# Fitting a nanobody to a helical face of a Verrucomicrobiota globin

This site on a Verrucomicrobiota globin poses a mixed chemical problem. Alanine, valine and isoleucine side chains lie among acidic residues and arginines, so a binder must cover nonpolar surface while accommodating charges of both signs.

Target sequence: MTFGEPALRCRVDLQTTTDSLFERLGGRPQLMRLLRHFYADVRQHQEIGPIFAAQISDWPAHLEKIGNFWSNVTGGPMRYDGPMPQRHFPLGLEPRHFEAWLDLWRRNCRIYLAPGEADEMIAAAEAIGERLRWLIGRNQAAGA

Starting nanobody: EVQLVESGGGLVQAGGSLRLSCVASGINIGGHLLAWYRQPPGNERDWVATIINQFTFYADSVKGRFTVSRDNAKNTLYLQMNSLEPEDTATYYCWDVRSKIWGQGTLVTVSS

This is the structural model for those sequences.
Amino acid sequence: MTFGEPALRCRVDLQTTTDSLFERLGGRPQLMRLLRHFYADVRQHQEIGPIFAAQISDWPAHLEKIGNFWSNVTGGPMRYDGPMPQRHFPLGLEPRHFEAWLDLWRRNCRIYLAPGEADEMIAAAEAIGERLRWLIGRNQAAGA
Amino acid sequence: EVQLVESGGGLVQAGGSLRLSCVASGINIGGHLLAWYRQPPGNERDWVATIINQFTFYADSVKGRFTVSRDNAKNTLYLQMNSLEPEDTATYYCWDVRSKIWGQGTLVTVSS
Repeated sequence: MTFGEPALRCRVDLQTTTDSLFERLGGRPQLMRLLRHFYADVRQHQEIGPIFAAQISDWPAHLEKIGNFWSNVTGGPMRYDGPMPQRHFPLGLEPRHFEAWLDLWRRNCRIYLAPGEADEMIAAAEAIGERLRWLIGRNQAAGA
Repeated sequence: EVQLVESGGGLVQAGGSLRLSCVASGINIGGHLLAWYRQPPGNERDWVATIINQFTFYADSVKGRFTVSRDNAKNTLYLQMNSLEPEDTATYYCWDVRSKIWGQGTLVTVSS
């Protein structure tokens, strides 16, 4: 019998919690489940749904590209994809549209992900959305 | 226990540079989503930069001037600040999303 065996097991468990966000949220299957539910809500939304529908005709292909983007961001398998998927984020969104988009994202993350992973996915989308919202509001007005 | 300790702030002339550090203990930062925020005097805390895995994101006001990075071996998050402007004057905080821990902050003052 060895002392510290229970404590050693606990320390190993804590160290393995440094897995990537991709792995902790459940990998590609859970990522795509989240994205399918989220974009179902987006497509039904009265204000932002039409904006997405005007720019996206092949939803399965679009969701795969979004999945590749989120896989890369969260530390999953990396794929060389040319232009960053943020170019596929709809143009023409106004600040209130981004708020609606973020609200749907927050709701879906909280429904389909464990609380810690949901918080991280929400923070990631807020960082990405803040940059995209800002760029659209300033650079498009300036012709950049 | 999880702690984040910022350092490297100080007084600098406009156009100058500073590098901020955020040393973590109680966690391995390699698997964490980390961010820098700043609070200008008399104002609310504003987002500055986020690092997720190998990806970095910046507020437009700092893009091209600031660079976030981390050194996993030293368990440290960095913010390199170049071409500083008086509007960059603020207390700078690091934030770990998973543990919900803020650092105590480091003051940066940029004089004109």

Every structure and binding verdict here is computed, not measured. Numbering is sequential along each chain, without an antibody scheme. Each round mutates the incumbent, the best nanobody so far.

## Round 1: tyrosine 58 to glutamate

Tyr58, in the binder's CDR2, has no steady contact with the target. Once it becomes glutamate, the binder is predicted to grip more tightly than the starting design, and the mutation is kept. Glu58 grazes target Arg131, and binder Arg98 gains a salt bridge to target Glu117. Charge attraction at either place may contribute.

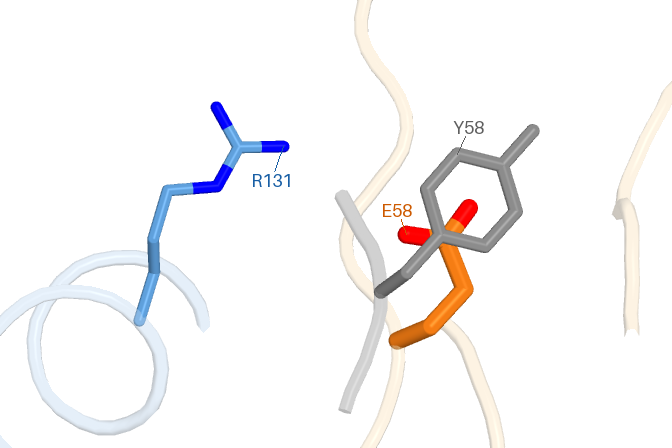
Tyrosine 58 to glutamate, with the old side chain gray, the new one orange and target Arg131 blue. These views use one predicted model apiece and draw its polar contacts as dashes; a bond that most other predictions lack is treated as absent in the text.

## Round 2: histidine 32 to arginine

His32, in CDR1, only brushes target Arg24 and Glu120. The prediction is that arginine strengthens binding, so it joins the incumbent. Arg32 touches the same pair just as lightly, leaving the gain unexplained.

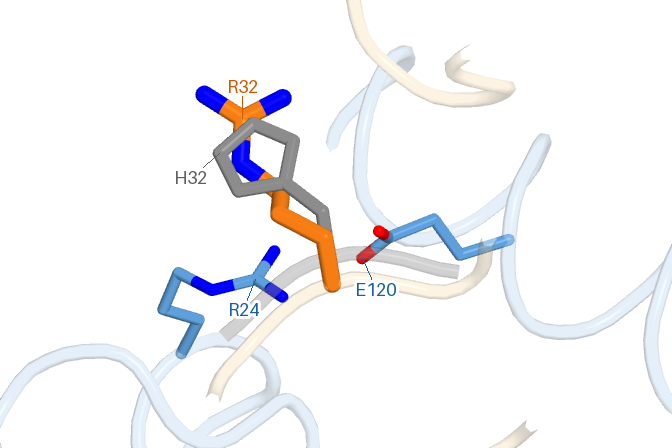
Histidine 32 to arginine, with target Arg24 and Glu120.

## Round 3: lysine 100 to arginine

Lys100, in CDR3, forms a salt bridge with target Asp119. With arginine, the modelled binder appears to bind more tightly, and the mutation carries forward. The bridge persists, while binder Ile27 and Asn28 gain contacts with target Gln15, and binder Arg98 meets target Leu14. Arginine's broad charged group may suit the aspartate, though the benefit could lie in those other contacts.

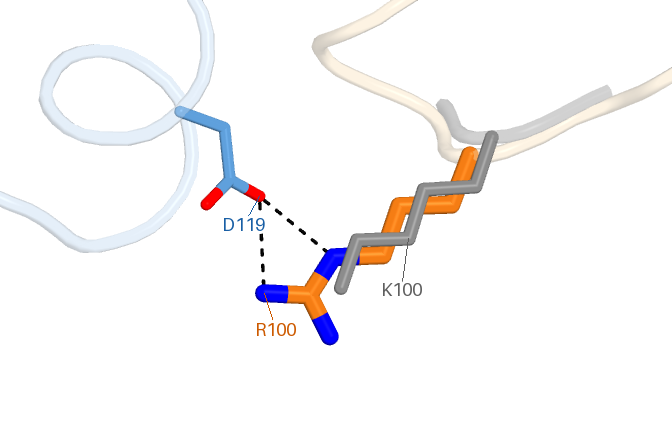
Lysine 100 to arginine, with target Asp119.

## Round 4: glycine 31 to asparagine

Gly31, in CDR1, hydrogen-bonds through its backbone to target Arg24. The asparagine form is computed to perform on a par with the incumbent, which stays. Asn31 keeps that bond, adds one to the backbone of target Thr18, and rests against target Thr18, Asp19 and Ser20. CDR1 also loses its contacts with target Gln15, perhaps cancelling the gains.

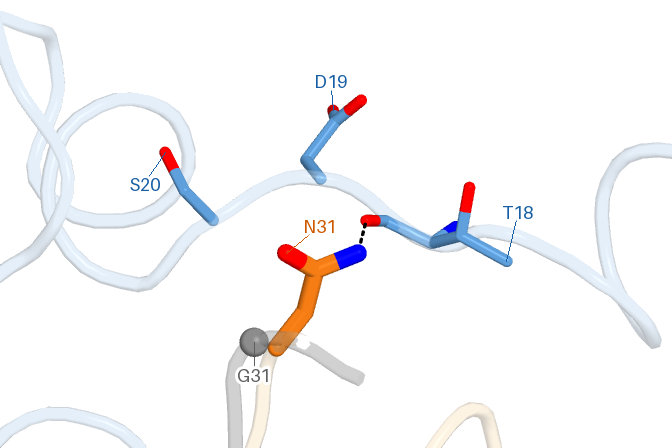
Glycine 31 to asparagine, with target Thr18, Asp19 and Ser20.

## Round 5: glycine 31 to asparagine and valine 97 to alanine

Binder Gly31 has its backbone bond to target Arg24, while Val97, in CDR3, lies against target Asp119, Glu120 and Ala123. The double variant is a better predicted binder than the incumbent, and both mutations are kept.

Asn31 again bonds to target Thr18, and the target Gln15 contacts again disappear. Ala97 touches only target Glu120, but binder Trp95 now meets target Ala123 and binder Arg100 settles against target Asp119. Since Asn31 alone makes no difference, Ala97 seems to matter, at least in this pairing, possibly by making room for its neighbours.

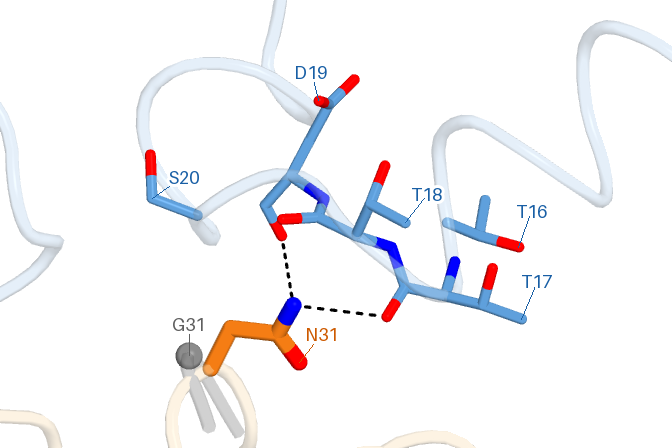
Glycine 31 to asparagine, with target Thr16 through Ser20.

## Round 6: arginine 98 to isoleucine

Arg98, in CDR3, forms a salt bridge with target Glu117 and contacts target Thr16, Gly116 and Glu120, though it sits near the like charge of target Arg24. After mutation to isoleucine, the binder is expected to bind far more loosely, so Arg98 stays. Ile98 retains the target Gly116 and Glu120 contacts but loses Thr16 and the bridge, which probably outweigh any relief from repulsion.

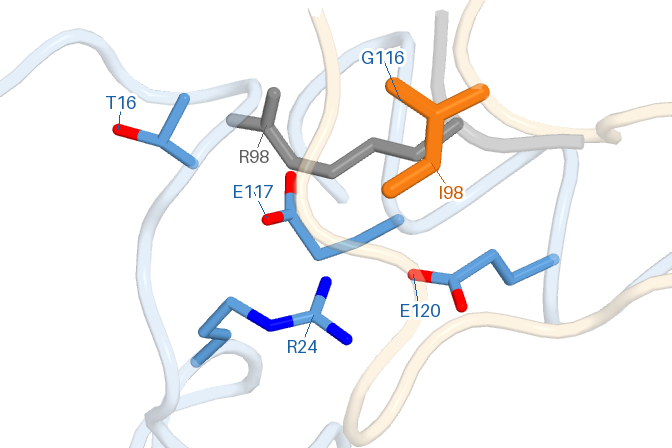
Arginine 98 to isoleucine, with target Thr16, Arg24, Gly116, Glu117 and Glu120.

## Round 7: glutamine 54 to serine

Gln54, in CDR2, just reaches target Met78. Once serine replaces it, the binder is predicted to grip about as tightly as the incumbent, which is retained. Ser54 has no lasting target contact, suggesting that the original touch contributes little.

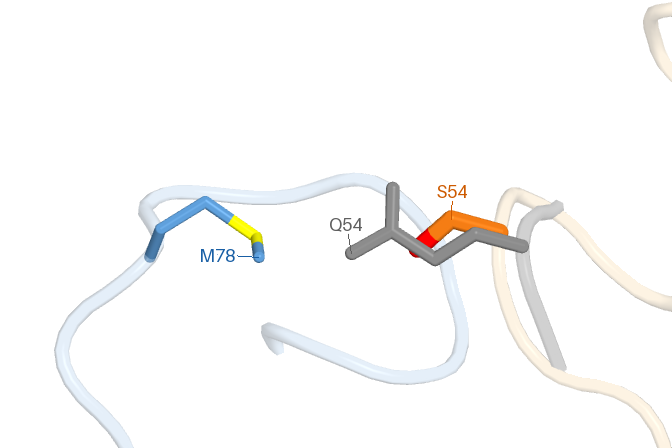
Glutamine 54 to serine, with target Met78.

## Round 8: asparagine 31 to leucine

Binder Asn31 hydrogen-bonds to target Thr18 and Arg24 and leans on target Asp19. The expectation is that leucine leaves binding unchanged, and Asn31 remains. Leu31 contacts target Thr18 and Asp19 and keeps the backbone bond to Arg24, so the asparagine's side-chain hydrogen bond seems dispensable.

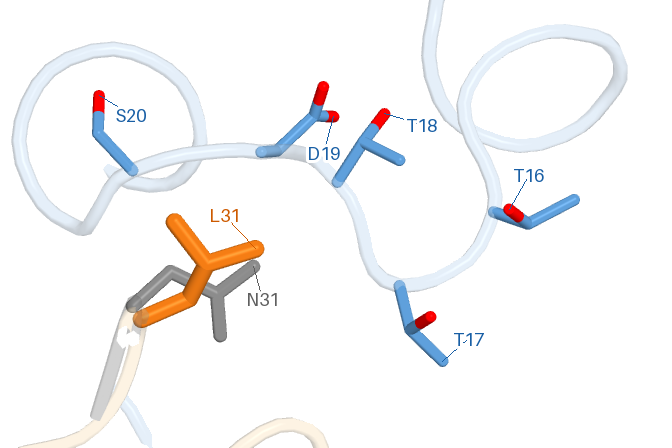
Asparagine 31 to leucine, with target Thr16 through Ser20.

## Round 9: leucine 33 to glutamine

Leu33, in CDR1, covers target Glu120, Ala123 and Ala124, and its backbone hydrogen-bonds to that glutamate. With glutamine, the modelled binder appears to bind far less tightly, and the mutation is dropped. The variant cannot be placed reliably on the target. Plausibly, a polar amide gains too little from alanine methyl groups to repay shedding its water.

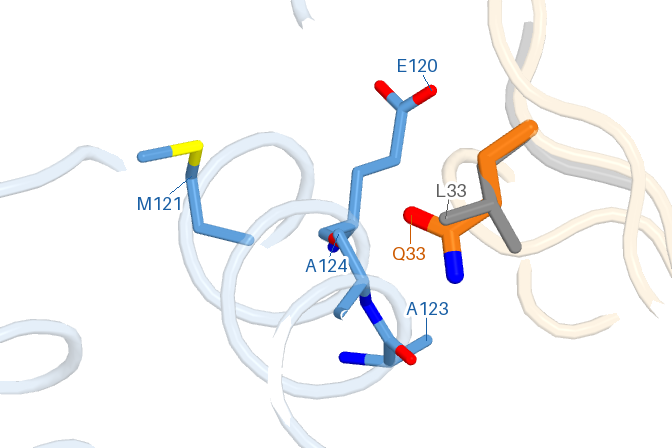
Leucine 33 to glutamine, laid onto the incumbent's pose, with target Glu120, Met121, Ala123 and Ala124.

## Round 10: glycine 30 to glutamate

Gly30, in CDR1, makes no consistent target contact. The glutamate form is computed to perform level with the incumbent and is not adopted. Glu30 meets target Thr18, binder Asn31 reaches target Ser20, and binder Arg32 bonds to the backbone of target Gln15. Extra contact along this stretch apparently adds little.

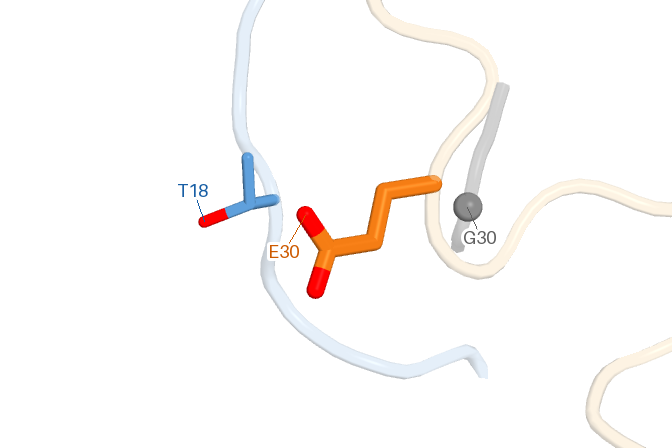
Glycine 30 to glutamate, with target Thr18.

## Round 11: leucine 33 to asparagine

Binder Leu33 spans target Glu120, Ala123 and Ala124. The asparagine variant is a far worse predicted binder than the incumbent and is set aside. Asn33 adds a hydrogen bond to the backbone of target Glu120 but leaves both alanines. Binder Arg98 gains a bridge to target Glu120, while binder Arg100 loses packing against target Asp119. The new polar contacts seem unable to replace nonpolar coverage.

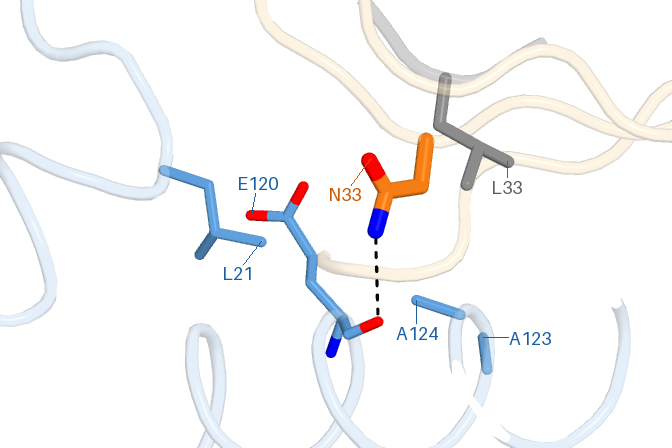
Leucine 33 to asparagine, with target Leu21, Glu120, Ala123 and Ala124.

## Round 12: phenylalanine 57 to histidine

Phe57, in CDR2, nestles against target Ala127, Ile128 and Arg131. After mutation to histidine, the binder is expected to bind much more loosely, so Phe57 stays. No dependable pose emerges, but a smaller, more polar ring probably suits this largely nonpolar patch poorly.

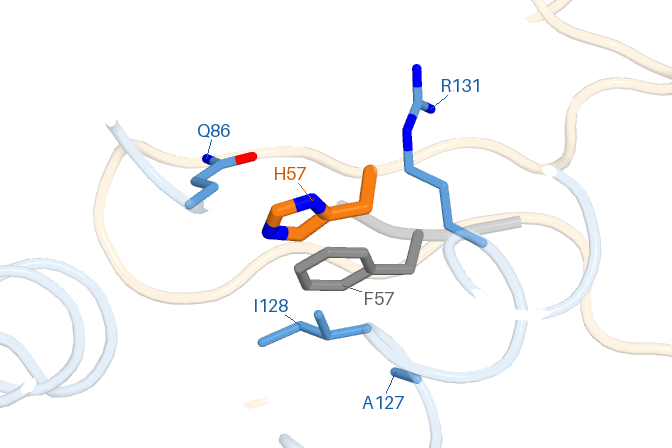
Phenylalanine 57 to histidine, with target Gln86, Ala127, Ile128 and Arg131.

## Round 13: phenylalanine 55 to proline and phenylalanine 57 to methionine

In CDR2, Phe55 rests on target Asn72 and Val73, and Phe57 on target Ala127, Ile128 and Arg131. Once both mutations are made, the binder is predicted to grip far more loosely than the incumbent, and neither is kept.

Pro55 has no steady contact, and Met57 only skims target Ala124 and Ile128. Binder Thr50 and Ile52 lose target Ala127 and Val73, respectively. New salt bridges from binder Asp60 and Arg98 do not make up the loss. Missing rings, a loop distorted by proline, or both could be responsible.

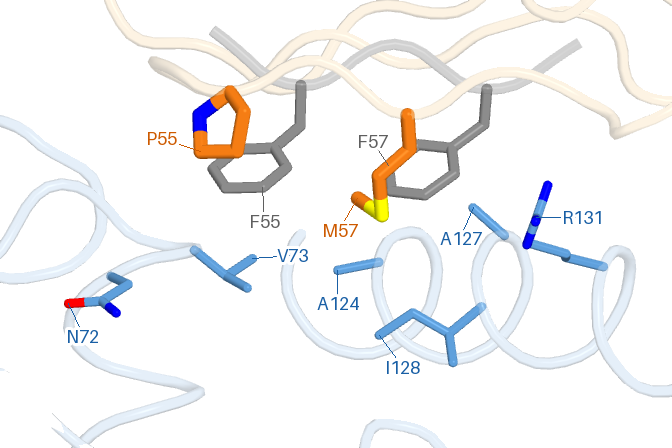
Phenylalanine 55 to proline and phenylalanine 57 to methionine, with target Asn72, Val73, Ala124, Ala127, Ile128 and Arg131.

## Round 14: phenylalanine 55 to lysine and arginine 100 to lysine

Binder Phe55 contacts target Asn72 and Val73, while binder Arg100 lies against target Asp119 in a salt bridge. The prediction is that the two lysines weaken binding, so the incumbent stands.

Lys55 keeps both contacts and hydrogen-bonds to target Asn72, while Lys100 keeps the bridge without the packing. Binder Phe57 trades target Ala127 for Val73. Undoing round 3 may account for some of the loss, but the two mutations cannot be separated here.

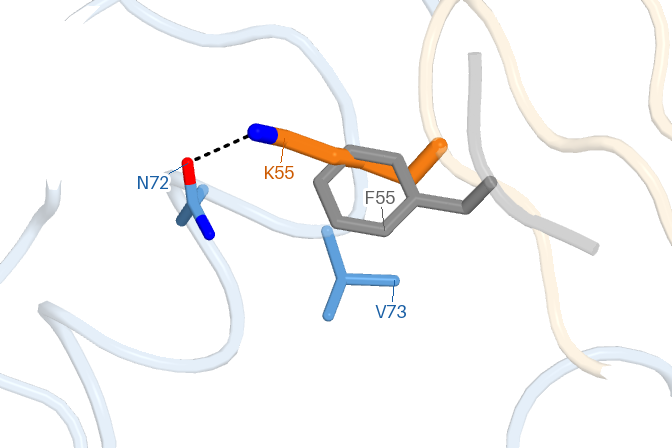
Phenylalanine 55 to lysine, with target Asn72 and Val73.

## Round 15: phenylalanine 57 to asparagine and arginine 98 to aspartate

Binder Phe57 covers target Ala127, Ile128 and Arg131, and binder Arg98 pairs with target Glu117 beside Glu120. With both mutations, the modelled binder appears to bind much less tightly, and both are discarded. Its placement is too uncertain to show contacts. Removing the ring or bringing an acid near the target's glutamates could each be costly.

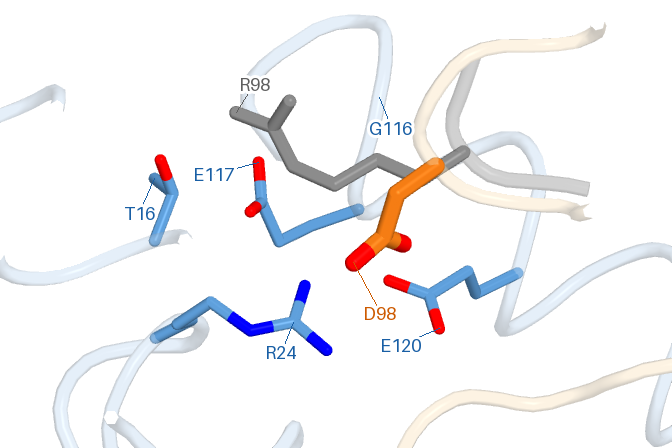
Arginine 98 to aspartate, laid onto the incumbent's pose, with target Thr16, Arg24, Gly116, Glu117 and Glu120.

## Round 16: leucine 33 to aspartate

Binder Leu33 sits over target Glu120, Ala123 and Ala124. The aspartate form is computed to perform far worse than the incumbent and is not kept. It has no trustworthy pose. Burying a negative charge against alanines, next to a glutamate, is a likely cause.

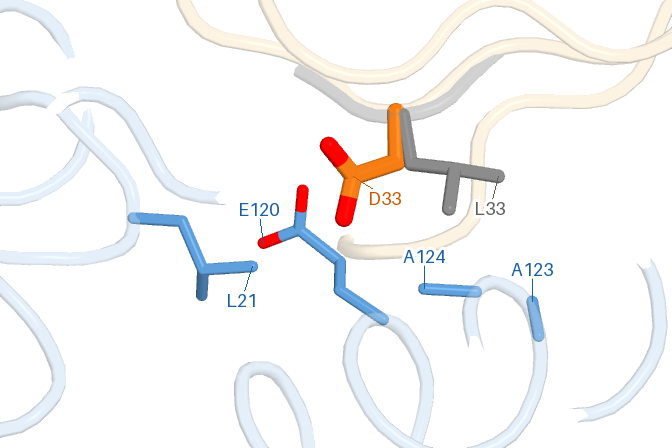
Leucine 33 to aspartate, laid onto the incumbent's pose, with target Leu21, Glu120, Ala123 and Ala124.

## The resulting design and what the target favors

The best design is the round 5 incumbent, predicted to bind far better than the start. It carries glycine 31 to asparagine, histidine 32 to arginine, tyrosine 58 to glutamate, valine 97 to alanine and lysine 100 to arginine.

Final nanobody: EVQLVESGGGLVQAGGSLRLSCVASGINIGNRLLAWYRQPPGNERDWVATIINQFTFEADSVKGRFTVSRDNAKNTLYLQMNSLEPEDTATYYCWDARSRIWGQGTLVTVSS

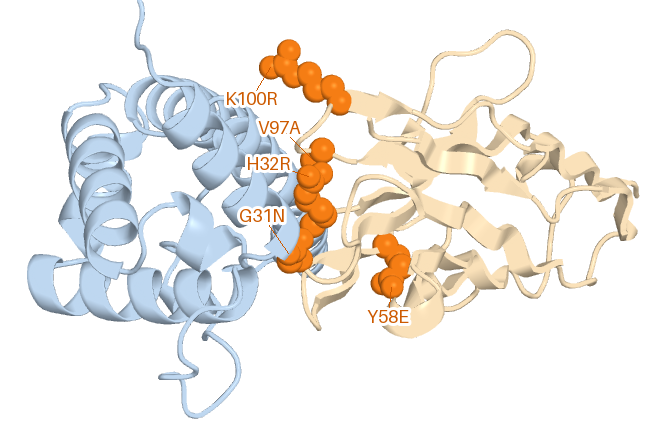
The whole final complex, with the target pale blue, the binder pale orange and side chains that differ from the start as orange spheres.

The predictions favor a nonpolar centre, with binder Leu33 over target Ala123 and Ala124, and binder Phe57 over target Ala127 and Ile128. Binder Phe55, on target Val73, looks worth preserving, although it is only ever changed in pairs.

Around that centre, they favor binder Arg98 and Arg100 facing target Glu117 and Asp119, a small side chain at binder position 97, and binder Glu58 near target Arg131. Binder Arg32 is also preferred, for unclear reasons. Binder positions 30, 31 and 54 tolerate the replacements tried.

The predictions argue against polar or charged side chains at binder position 33, histidine at 57, and giving up the arginine at 98. Added hydrogen bonds and salt bridges are not expected to compensate for uncovering the target's nonpolar centre.